# Nanobody substitutions against a Bacteroidales nucleotidyltransferase domain

An aspartate on a helix sits at the centre of this site, where several side chains of the starting nanobody converged. The target is a polymerase beta nucleotidyltransferase domain-containing protein from Bacteroidales, and the sequence may represent just one domain.

Target sequence: MPYGLTDIELQKLNEVFAANGRIEKVILYGSRAKGNFKPFSDVDITLVGPSLSREDYHLILQEIDDLLLPYRFDISLYHSLKNPDLIDHIDRRGIEIYRR

Starting nanobody: QVQLVESGGGSVQAGGSLRLSCAASGRTSGLFFMAWFRQAPGKERENVAVINLLRDRTYYAESVKGRFTISRDNAKNTVYLQMNSLKPEDTAVYYCAANDRFDGDISEEDRYDYWGQGTQVTVSS

Modelled complex:
Amino acid sequence: MPYGLTDIELQKLNEVFAANGRIEKVILYGSRAKGNFKPFSDVDITLVGPSLSREDYHLILQEIDDLLLPYRFDISLYHSLKNPDLIDHIDRRGIEIYRR
Amino acid sequence: QVQLVESGGGSVQAGGSLRLSCAASGRTSGLFFMAWFRQAPGKERENVAVINLLRDRTYYAESVKGRFTISRDNAKNTVYLQMNSLKPEDTAVYYCAANDRFDGDISEEDRYDYWGQGTQVTVSS
């Protein structure tokens, strides 16, 4: 179970990502990427795609929510991140879970 | 499918400066990070500096902070390492590295799939 997600759960997520051609990569970070997560830790992901819009972002959030997976997702756009400590963490510890 | 070619190495006295260049060619559009590593005789290869090509963020090994600067020329797919206040312990073969994936620590050599052949830097006292 990579990152505490089943193969089926990962497949469902990847189908959402693949449906949007403006997503180039999806990066997992935080406790699940480090391997020190609890079973119900947030799933922290950031979407890489410089042409992703706020409309794309909101639609992707809706589609993931519609999967009814038993996790809280913390989803961001990589190009919009402002916190330098967060950007450093993603750069140093991030794991690519999807590539277009 | 990415080729990296280093240049700018040479000999210099302690306190001097050198500028290394790393030219990338091939399928460079997907590159995420480029980095400089170095290997002194009898030692393990170590990270010196990393640049995030998407955000222009830079990261440095503690031993070179304030003395070395990594930068890039977007138009030429070239990354530079400006090395100032050089010390004899900076003597090493310097390697350029690049990757197009997010997997693991940016300071670890296993993260990088593409490597140059290296350029020798020698700092005499």

All structures and binding effects here are computed estimates that only experiments could confirm. Numbering is sequential along each chain and follows no antibody scheme.

That aspartate, target Asp91, met the binder's Phe33 in CDR1, Asn52 and Tyr59 in CDR2, and Phe102 and Arg111 in CDR3. Around it lay the target's nonpolar Ile27, Val48, Ile87 and Ile90, aromatic Tyr78, acidic Asp88 and Glu96, and basic Lys25, Arg92, Arg93 and Arg99. Each mutant was made from, and compared with, the best design so far.

## 1. F102W

F102W was predicted to boost binding. The binder's Phe102 had rested against target Ile27, Ile90, Asp91 and Gly94, pairing backbones with Glu96. Tryptophan kept these contacts, reached Val48 and Tyr78, and added hydrogen bonds to Glu96 and the Ile90 backbone. Its larger ring, with an NH donor, probably filled this largely nonpolar hollow better. Trp102 was carried forward.

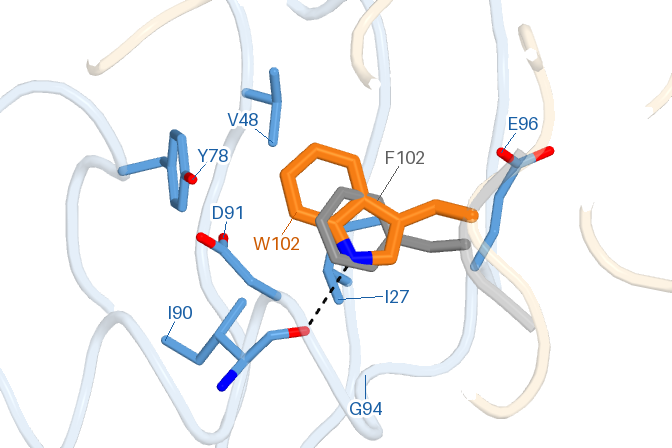
F102W beside target Ile27, Tyr78, Ile90 and Glu96, with the old side chain gray, the new one orange and target residues blue. Dashes in these pictures mark polar contacts in a single prediction; some don't hold up in repeat predictions, and the text doesn't count them.

## 2. D103N/G104H/R111S

D103N/G104H/R111S ranked far lower, and the complex could not be modelled reliably. Binder Asp103 and Gly104 had only grazed the target near Gly94, whereas Arg111 had hydrogen-bonded to the backbone of target Asp91 and Arg92. Serine is probably too short to do that, though replacing the flexible glycine may also have mattered.

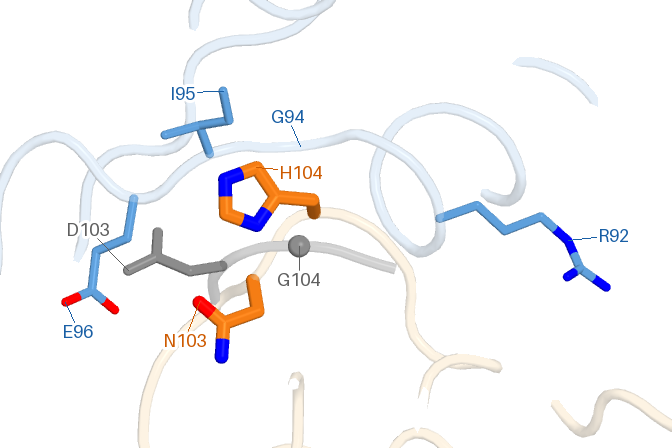
G104H and D103N near target Arg92, Gly94 and Glu96.

## 3. L54M

L54M was predicted to be harmless but no help. In CDR2, leucine had leaned on target Tyr78, and methionine touched Val48 instead. One hydrophobic contact apparently made up for the other, and the binder kept Leu54.

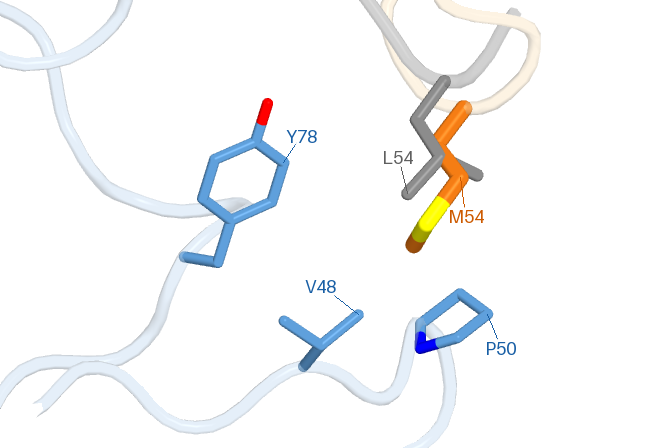
L54M with target Val48, Pro50 and Tyr78.

## 4. R55K/R57E

R55K/R57E came out far behind in the prediction, with no dependable binding arrangement. Binder Arg55 had hydrogen-bonded to the backbone of target Tyr78, His79 and Leu81. Binder Arg57 had lain along target Pro84 and Ile87 and formed a salt bridge with Asp88. Glutamate there would face a like charge, a plausible cause, although the lysine was not tested separately.

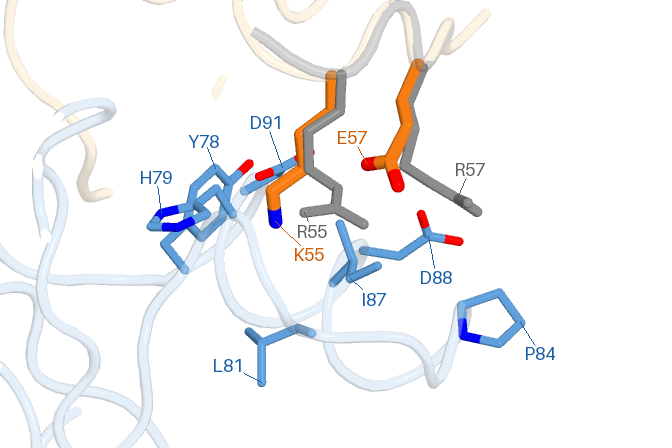
R55K and R57E overlaid on the earlier pose, near target Tyr78, His79 and Asp88.

## 5. W102L

W102L was predicted to diminish binding. Of tryptophan's many target partners, leucine retained only Ile27, and the hydrogen bonds to Ile90 and Glu96 disappeared. A new contact between binder Phe32 and target Tyr78 did not compensate. The hollow seemed to need a broad ring as well as hydrophobicity.

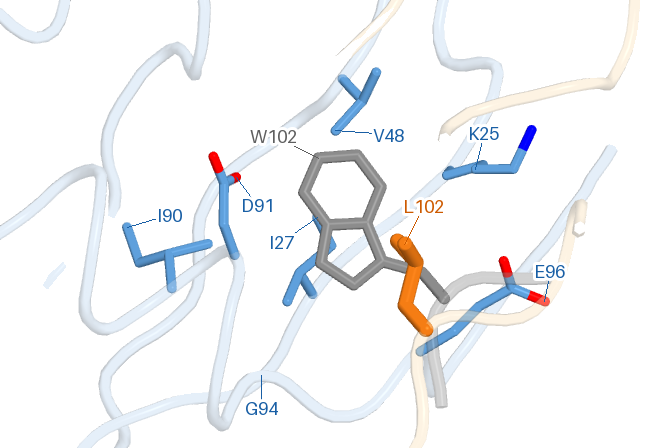
W102L among target Ile27, Ile90, Asp91 and Glu96.

## 6. F32N/Y59I/R101D/D103E

F32N/Y59I/R101D/D103E was predicted to be very harmful, leaving the binder's placement uncertain. Binder Tyr59 had hydrogen-bonded to target Asp88 and Asp91, which isoleucine's side chain cannot do. Binder Phe32 had touched target Lys25, while positions 101 and 103 were peripheral. The tyrosine is the likeliest loss, but four simultaneous substitutions leave that open.

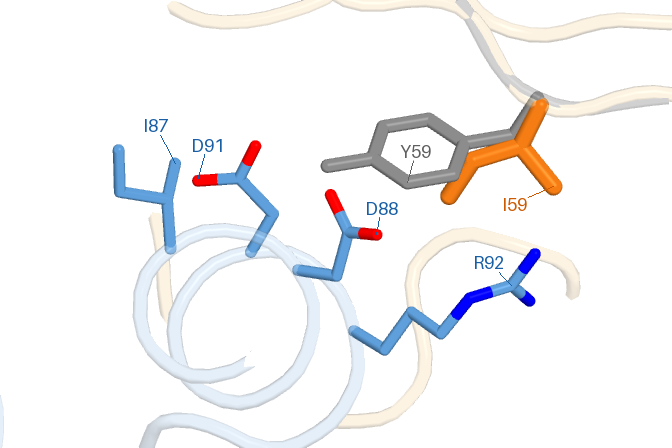
Y59I overlaid on the earlier pose, with target Asp88, Asp91 and Arg92.

## 7. R57E/G104R/D105G

With R57E/G104R/D105G, the design ranked much lower and had no credible docked model. The substitutions removed the side chains behind two salt bridges, binder Arg57 to target Asp88 and binder Asp105 to target Arg93. They also put a positive charge near target Arg92. Any of these could have contributed.

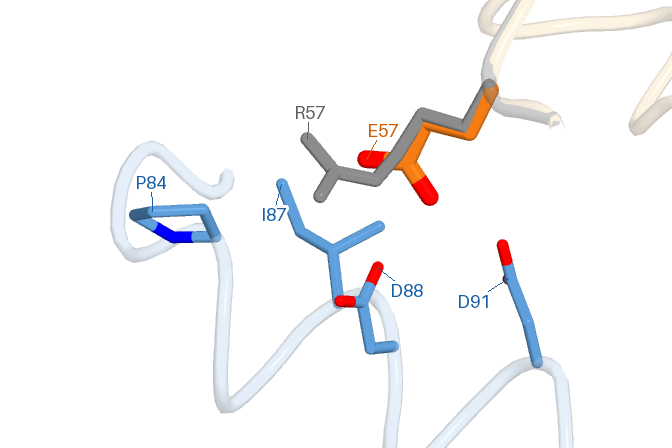
R57E placed on the earlier pose, beside target Pro84, Ile87 and Asp88.

## 8. L54M/R55L

L54M/R55L came out ahead in the prediction. Binder Leu55 gave up arginine's backbone hydrogen bonds and nestled against target Tyr78, His79 and Ile87, while Met54 spread over Val48, Pro50, Tyr78 and His79. Elsewhere, binder Asp105 switched from target Arg93 to Arg92, and binder Tyr59 lost touch with Arg92.

Since L54M alone had been neutral, the gain probably came from Leu55 or from the pairing, suggesting that this patch suits nonpolar side chains. Both were kept.

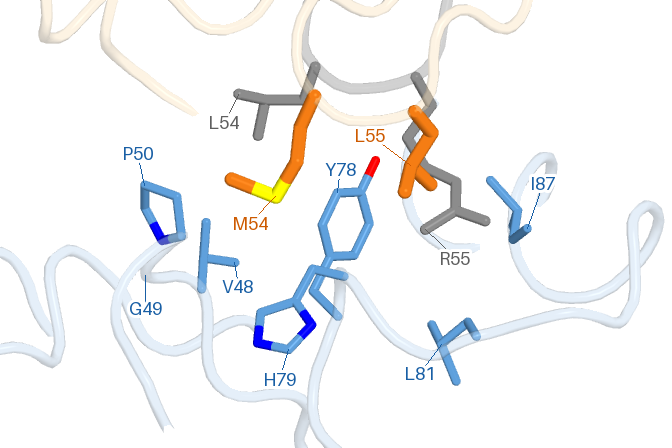
R55L and L54M around target Val48, Pro50, Tyr78 and His79.

## 9. N52V/G104R

N52V/G104R ranked lower. Binder Asn52 had bridged target Tyr78 and Asp91 with hydrogen bonds, and nonpolar valine hardly reached either. Binder Arg104 only brushed target Arg92. The binder also lost Met54's contact with target Val48 and a Trp102 backbone bond to Glu96. Losing the polar bridge is the most direct explanation, though it was not isolated.

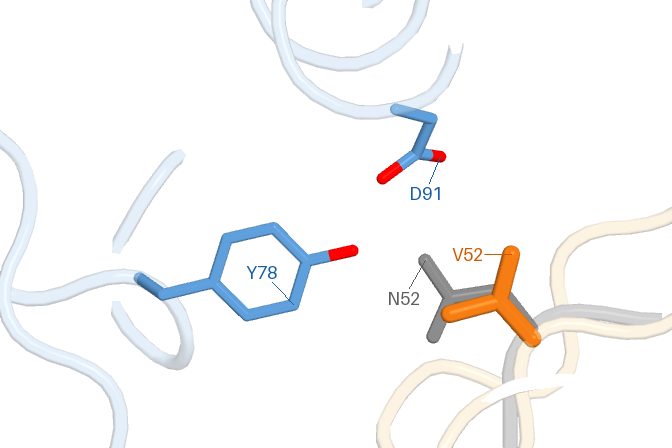
N52V with target Tyr78 and Asp91.

## 10. F32D/N99D/R101H/S107D

F32D/N99D/R101H/S107D was predicted to be helpful. Binder Phe32 had touched target Glu24, Lys25 and Val48; aspartate formed a salt bridge with Lys25, despite sitting near acidic Glu96. Binder Asp107 turned a glancing contact with target Arg92 into another salt bridge. Binder His101 remained peripheral and Asp99 made no lasting contact, while Met54 lost target Val48, Pro50 and His79.

Better charge matching with the basic rim plausibly explains the gain, but no single substitution can be credited. All four were carried forward.

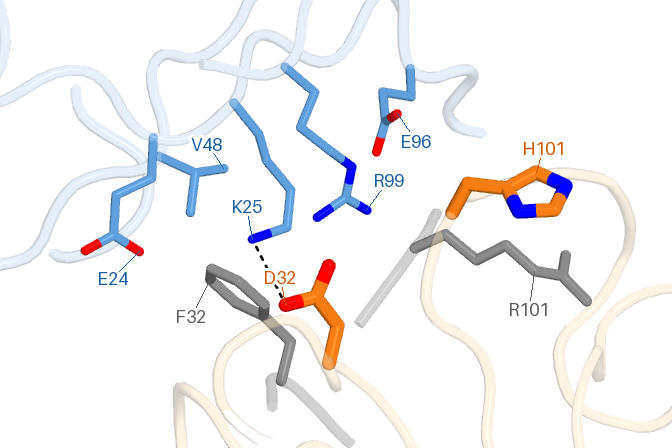
F32D and R101H near target Lys25, Glu96 and Arg99.

## 11. G30S/D100N/D110E

G30S/D100N/D110E left predicted binding essentially unchanged. Binder residue 100 held target Arg99 through its backbone, a bond that survived the loss of charge. Ser30 only skimmed the same arginine, and position 110 stayed off the interface. The set was not adopted.

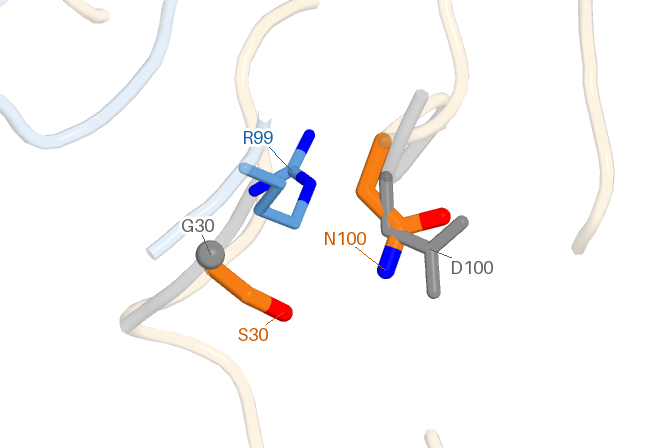
D100N and G30S beside target Arg99.

## 12. G30R/Y59S/G104A/I106F

G30R/Y59S/G104A/I106F was predicted to diminish binding sharply, and no trustworthy complex emerged. Serine at binder position 59 retains a hydroxyl but lacks tyrosine's reach toward target Asp88 and Asp91. Binder Arg30 would bring positive charge near target Lys25 and Arg99, and Phe106 would add bulk where isoleucine had met Arg92. Their effects could not be separated.

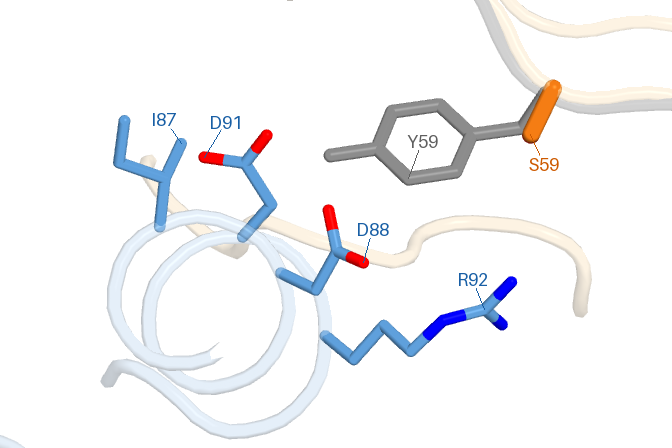
Y59S overlaid on the earlier pose, near target Asp88 and Asp91.

## 13. M54L/L55R/H101R/W102F

M54L/L55R/H101R/W102F ranked far lower, without a convincing placement on the target. All four restored starting residues, undoing the CDR2 pair against target Tyr78 and shrinking the ring beside Ile27 and Ile90. A loss fitted the earlier results, but its severity was unexplained, since the starting design had docked with these residues.

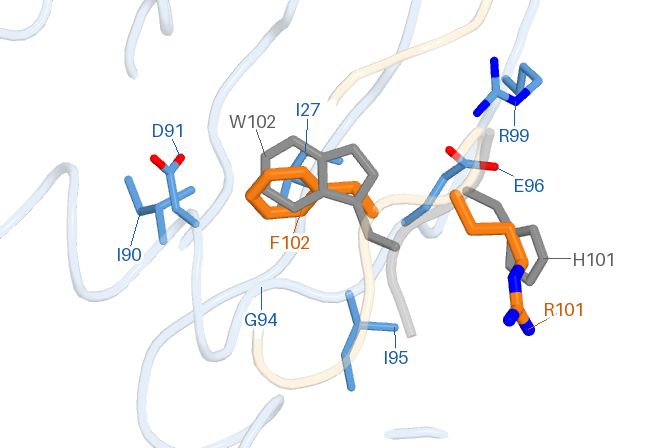
W102F and H101R laid onto the earlier pose, with target Ile27, Ile90, Glu96 and Arg99.

## 14. E109P

E109P came out behind in the prediction. Neither residue at this CDR3 position touched the target consistently, so the contacts offer no explanation. Proline may have constrained the loop unfavorably.

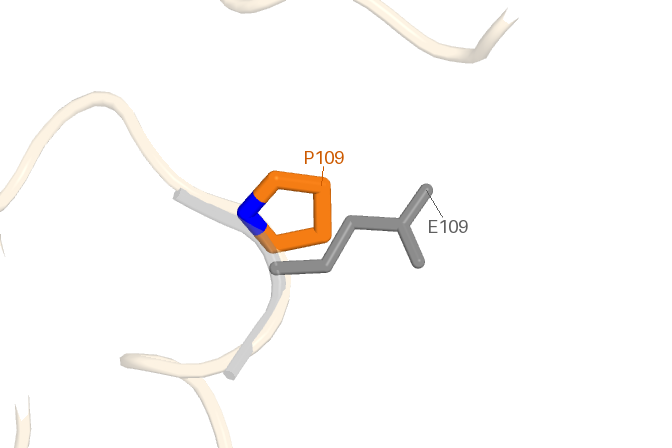
E109P, with no target residue near enough to draw.

## 15. F33R/Y59V/I106W

For F33R/Y59V/I106W, the prediction was of severe harm, with no reliable bound model. Binder Phe33 and Tyr59 had both flanked target Asp91, and Ile106 had rested on Arg92. Removing both rings and enlarging position 106 probably disrupted the fit along this helix, even though arginine could in principle pair with an aspartate.

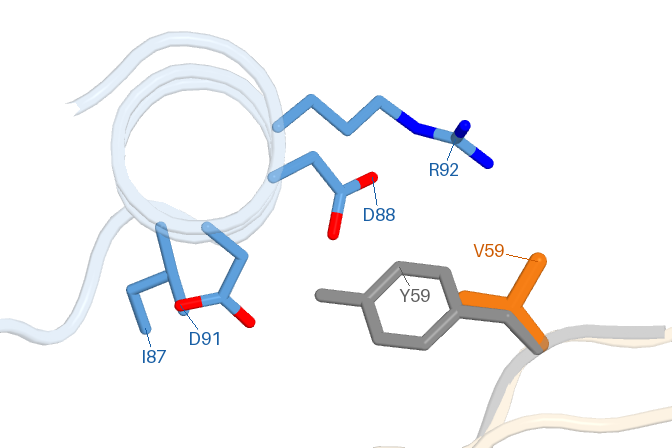
Y59V set on the earlier pose, near target Asp88, Asp91 and Arg92.

## 16. H101L

H101L ranked much lower, and its position on the target was unresolved. Binder His101 had made only slight contact with target Glu96 and Arg99, too little to explain the drop. Arginine and histidine had both been accommodated, so this spot may need a polar residue, perhaps to support the loop next to Trp102.

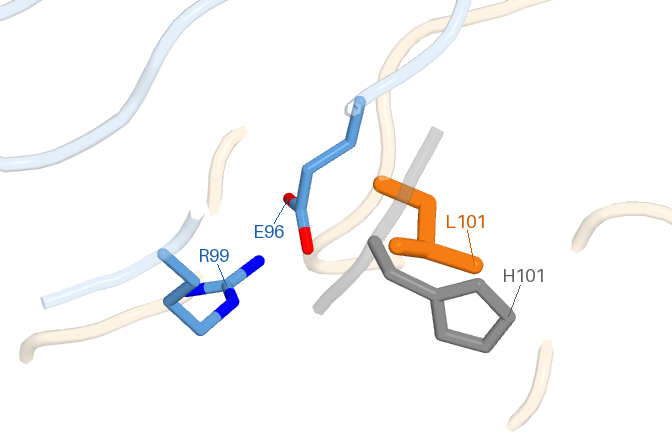
H101L overlaid on the earlier pose, beside target Glu96 and Arg99.

## 17. G30S/D100N/D113N

G30S/D100N/D113N was predicted to boost binding. Binder Ser30 grazed target Arg99, Asn100 kept its backbone bond to it, and Asn113 had no persistent target partner. Binder Trp102 lost contact with target Tyr78, so the contacts do not account for the gain. Comparison with mutant 11 suggests that D113N helped indirectly, or that D110E had masked a benefit from the shared pair. All three were kept.

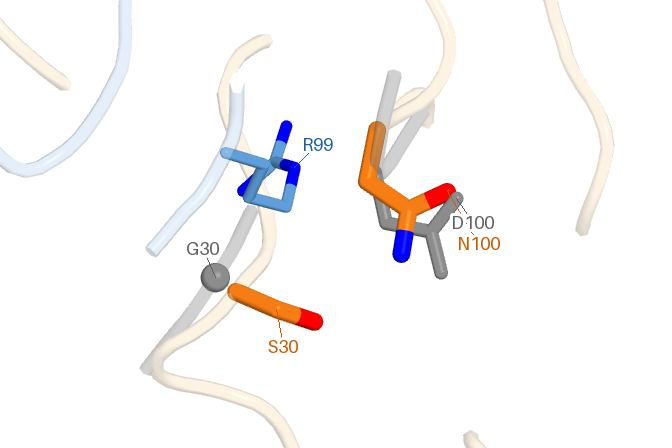
D100N and G30S next to target Arg99.

## 18. S30Q/Y59M/W102I/D107Q

S30Q/Y59M/W102I/D107Q came out far behind in the prediction. Binder Ile102 lost the hollow around target Ile27 and Ile90, only brushing Arg99. Binder Met59 touched target Arg92 but lacked tyrosine's bonds to Asp88 and Asp91, and Gln107 reduced the Arg92 salt bridge to a hydrogen bond and close contact. Gln30 had no steady partner, and the binder's Asp32 and Ile106 also lost contacts. Weakening the anchors at 59 and 102 together probably explains much of the fall.

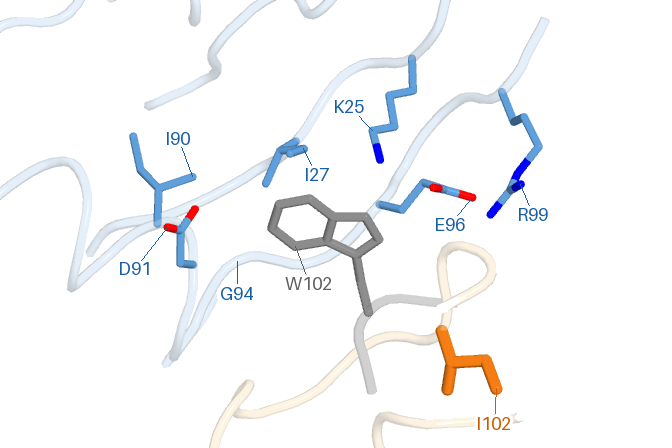
W102I with target Ile27, Ile90, Glu96 and Arg99.

## The best design and what the site favors

Mutant 17 was the best overall, ranking far higher than the start, with a confidently predicted interface. It carried G30S/F32D/L54M/R55L/N99D/D100N/R101H/F102W/S107D/D113N.

Final nanobody: QVQLVESGGGSVQAGGSLRLSCAASGRTSSLDFMAWFRQAPGKERENVAVINLMLDRTYYAESVKGRFTISRDNAKNTVYLQMNSLKPEDTAVYYCAADNHWDGDIDEEDRYNYWGQGTQVTVSS

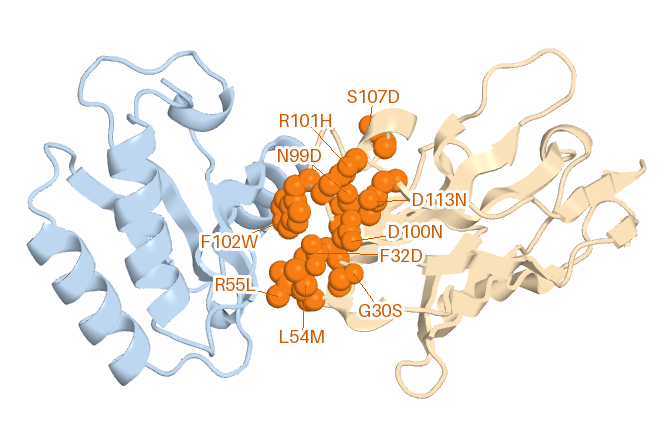
The final complex, with the target pale blue, the binder pale orange and side chains that differ from the start as orange spheres.

The predictions most clearly favor a large aromatic at binder position 102, where tryptophan outranked phenylalanine and leucine in the hollow by target Ile27, Ile90 and Gly94. They also favor nonpolar Met54 and Leu55 together against target Tyr78.

Target Asp88 and Asp91 appear to want hydrogen-bond donors and positive charge, supplied by the binder's Asn52, Tyr59, Arg57 and Arg111, with Phe33 alongside. The basic rim suits acidic partners: binder Asp32 for target Lys25 and Arg99, and binder Asp105 and Asp107 for target Arg92, which Ile106 also covers. These two preferences rest on contacts and combined substitutions, so they are less certain.

The predictions argue against a smaller side chain at binder position 102, an acid at 57, and giving up Tyr59 or Asn52. They also disfavor leucine at 101 and proline at 109, CDR3 positions that mattered despite little or no contact with the target.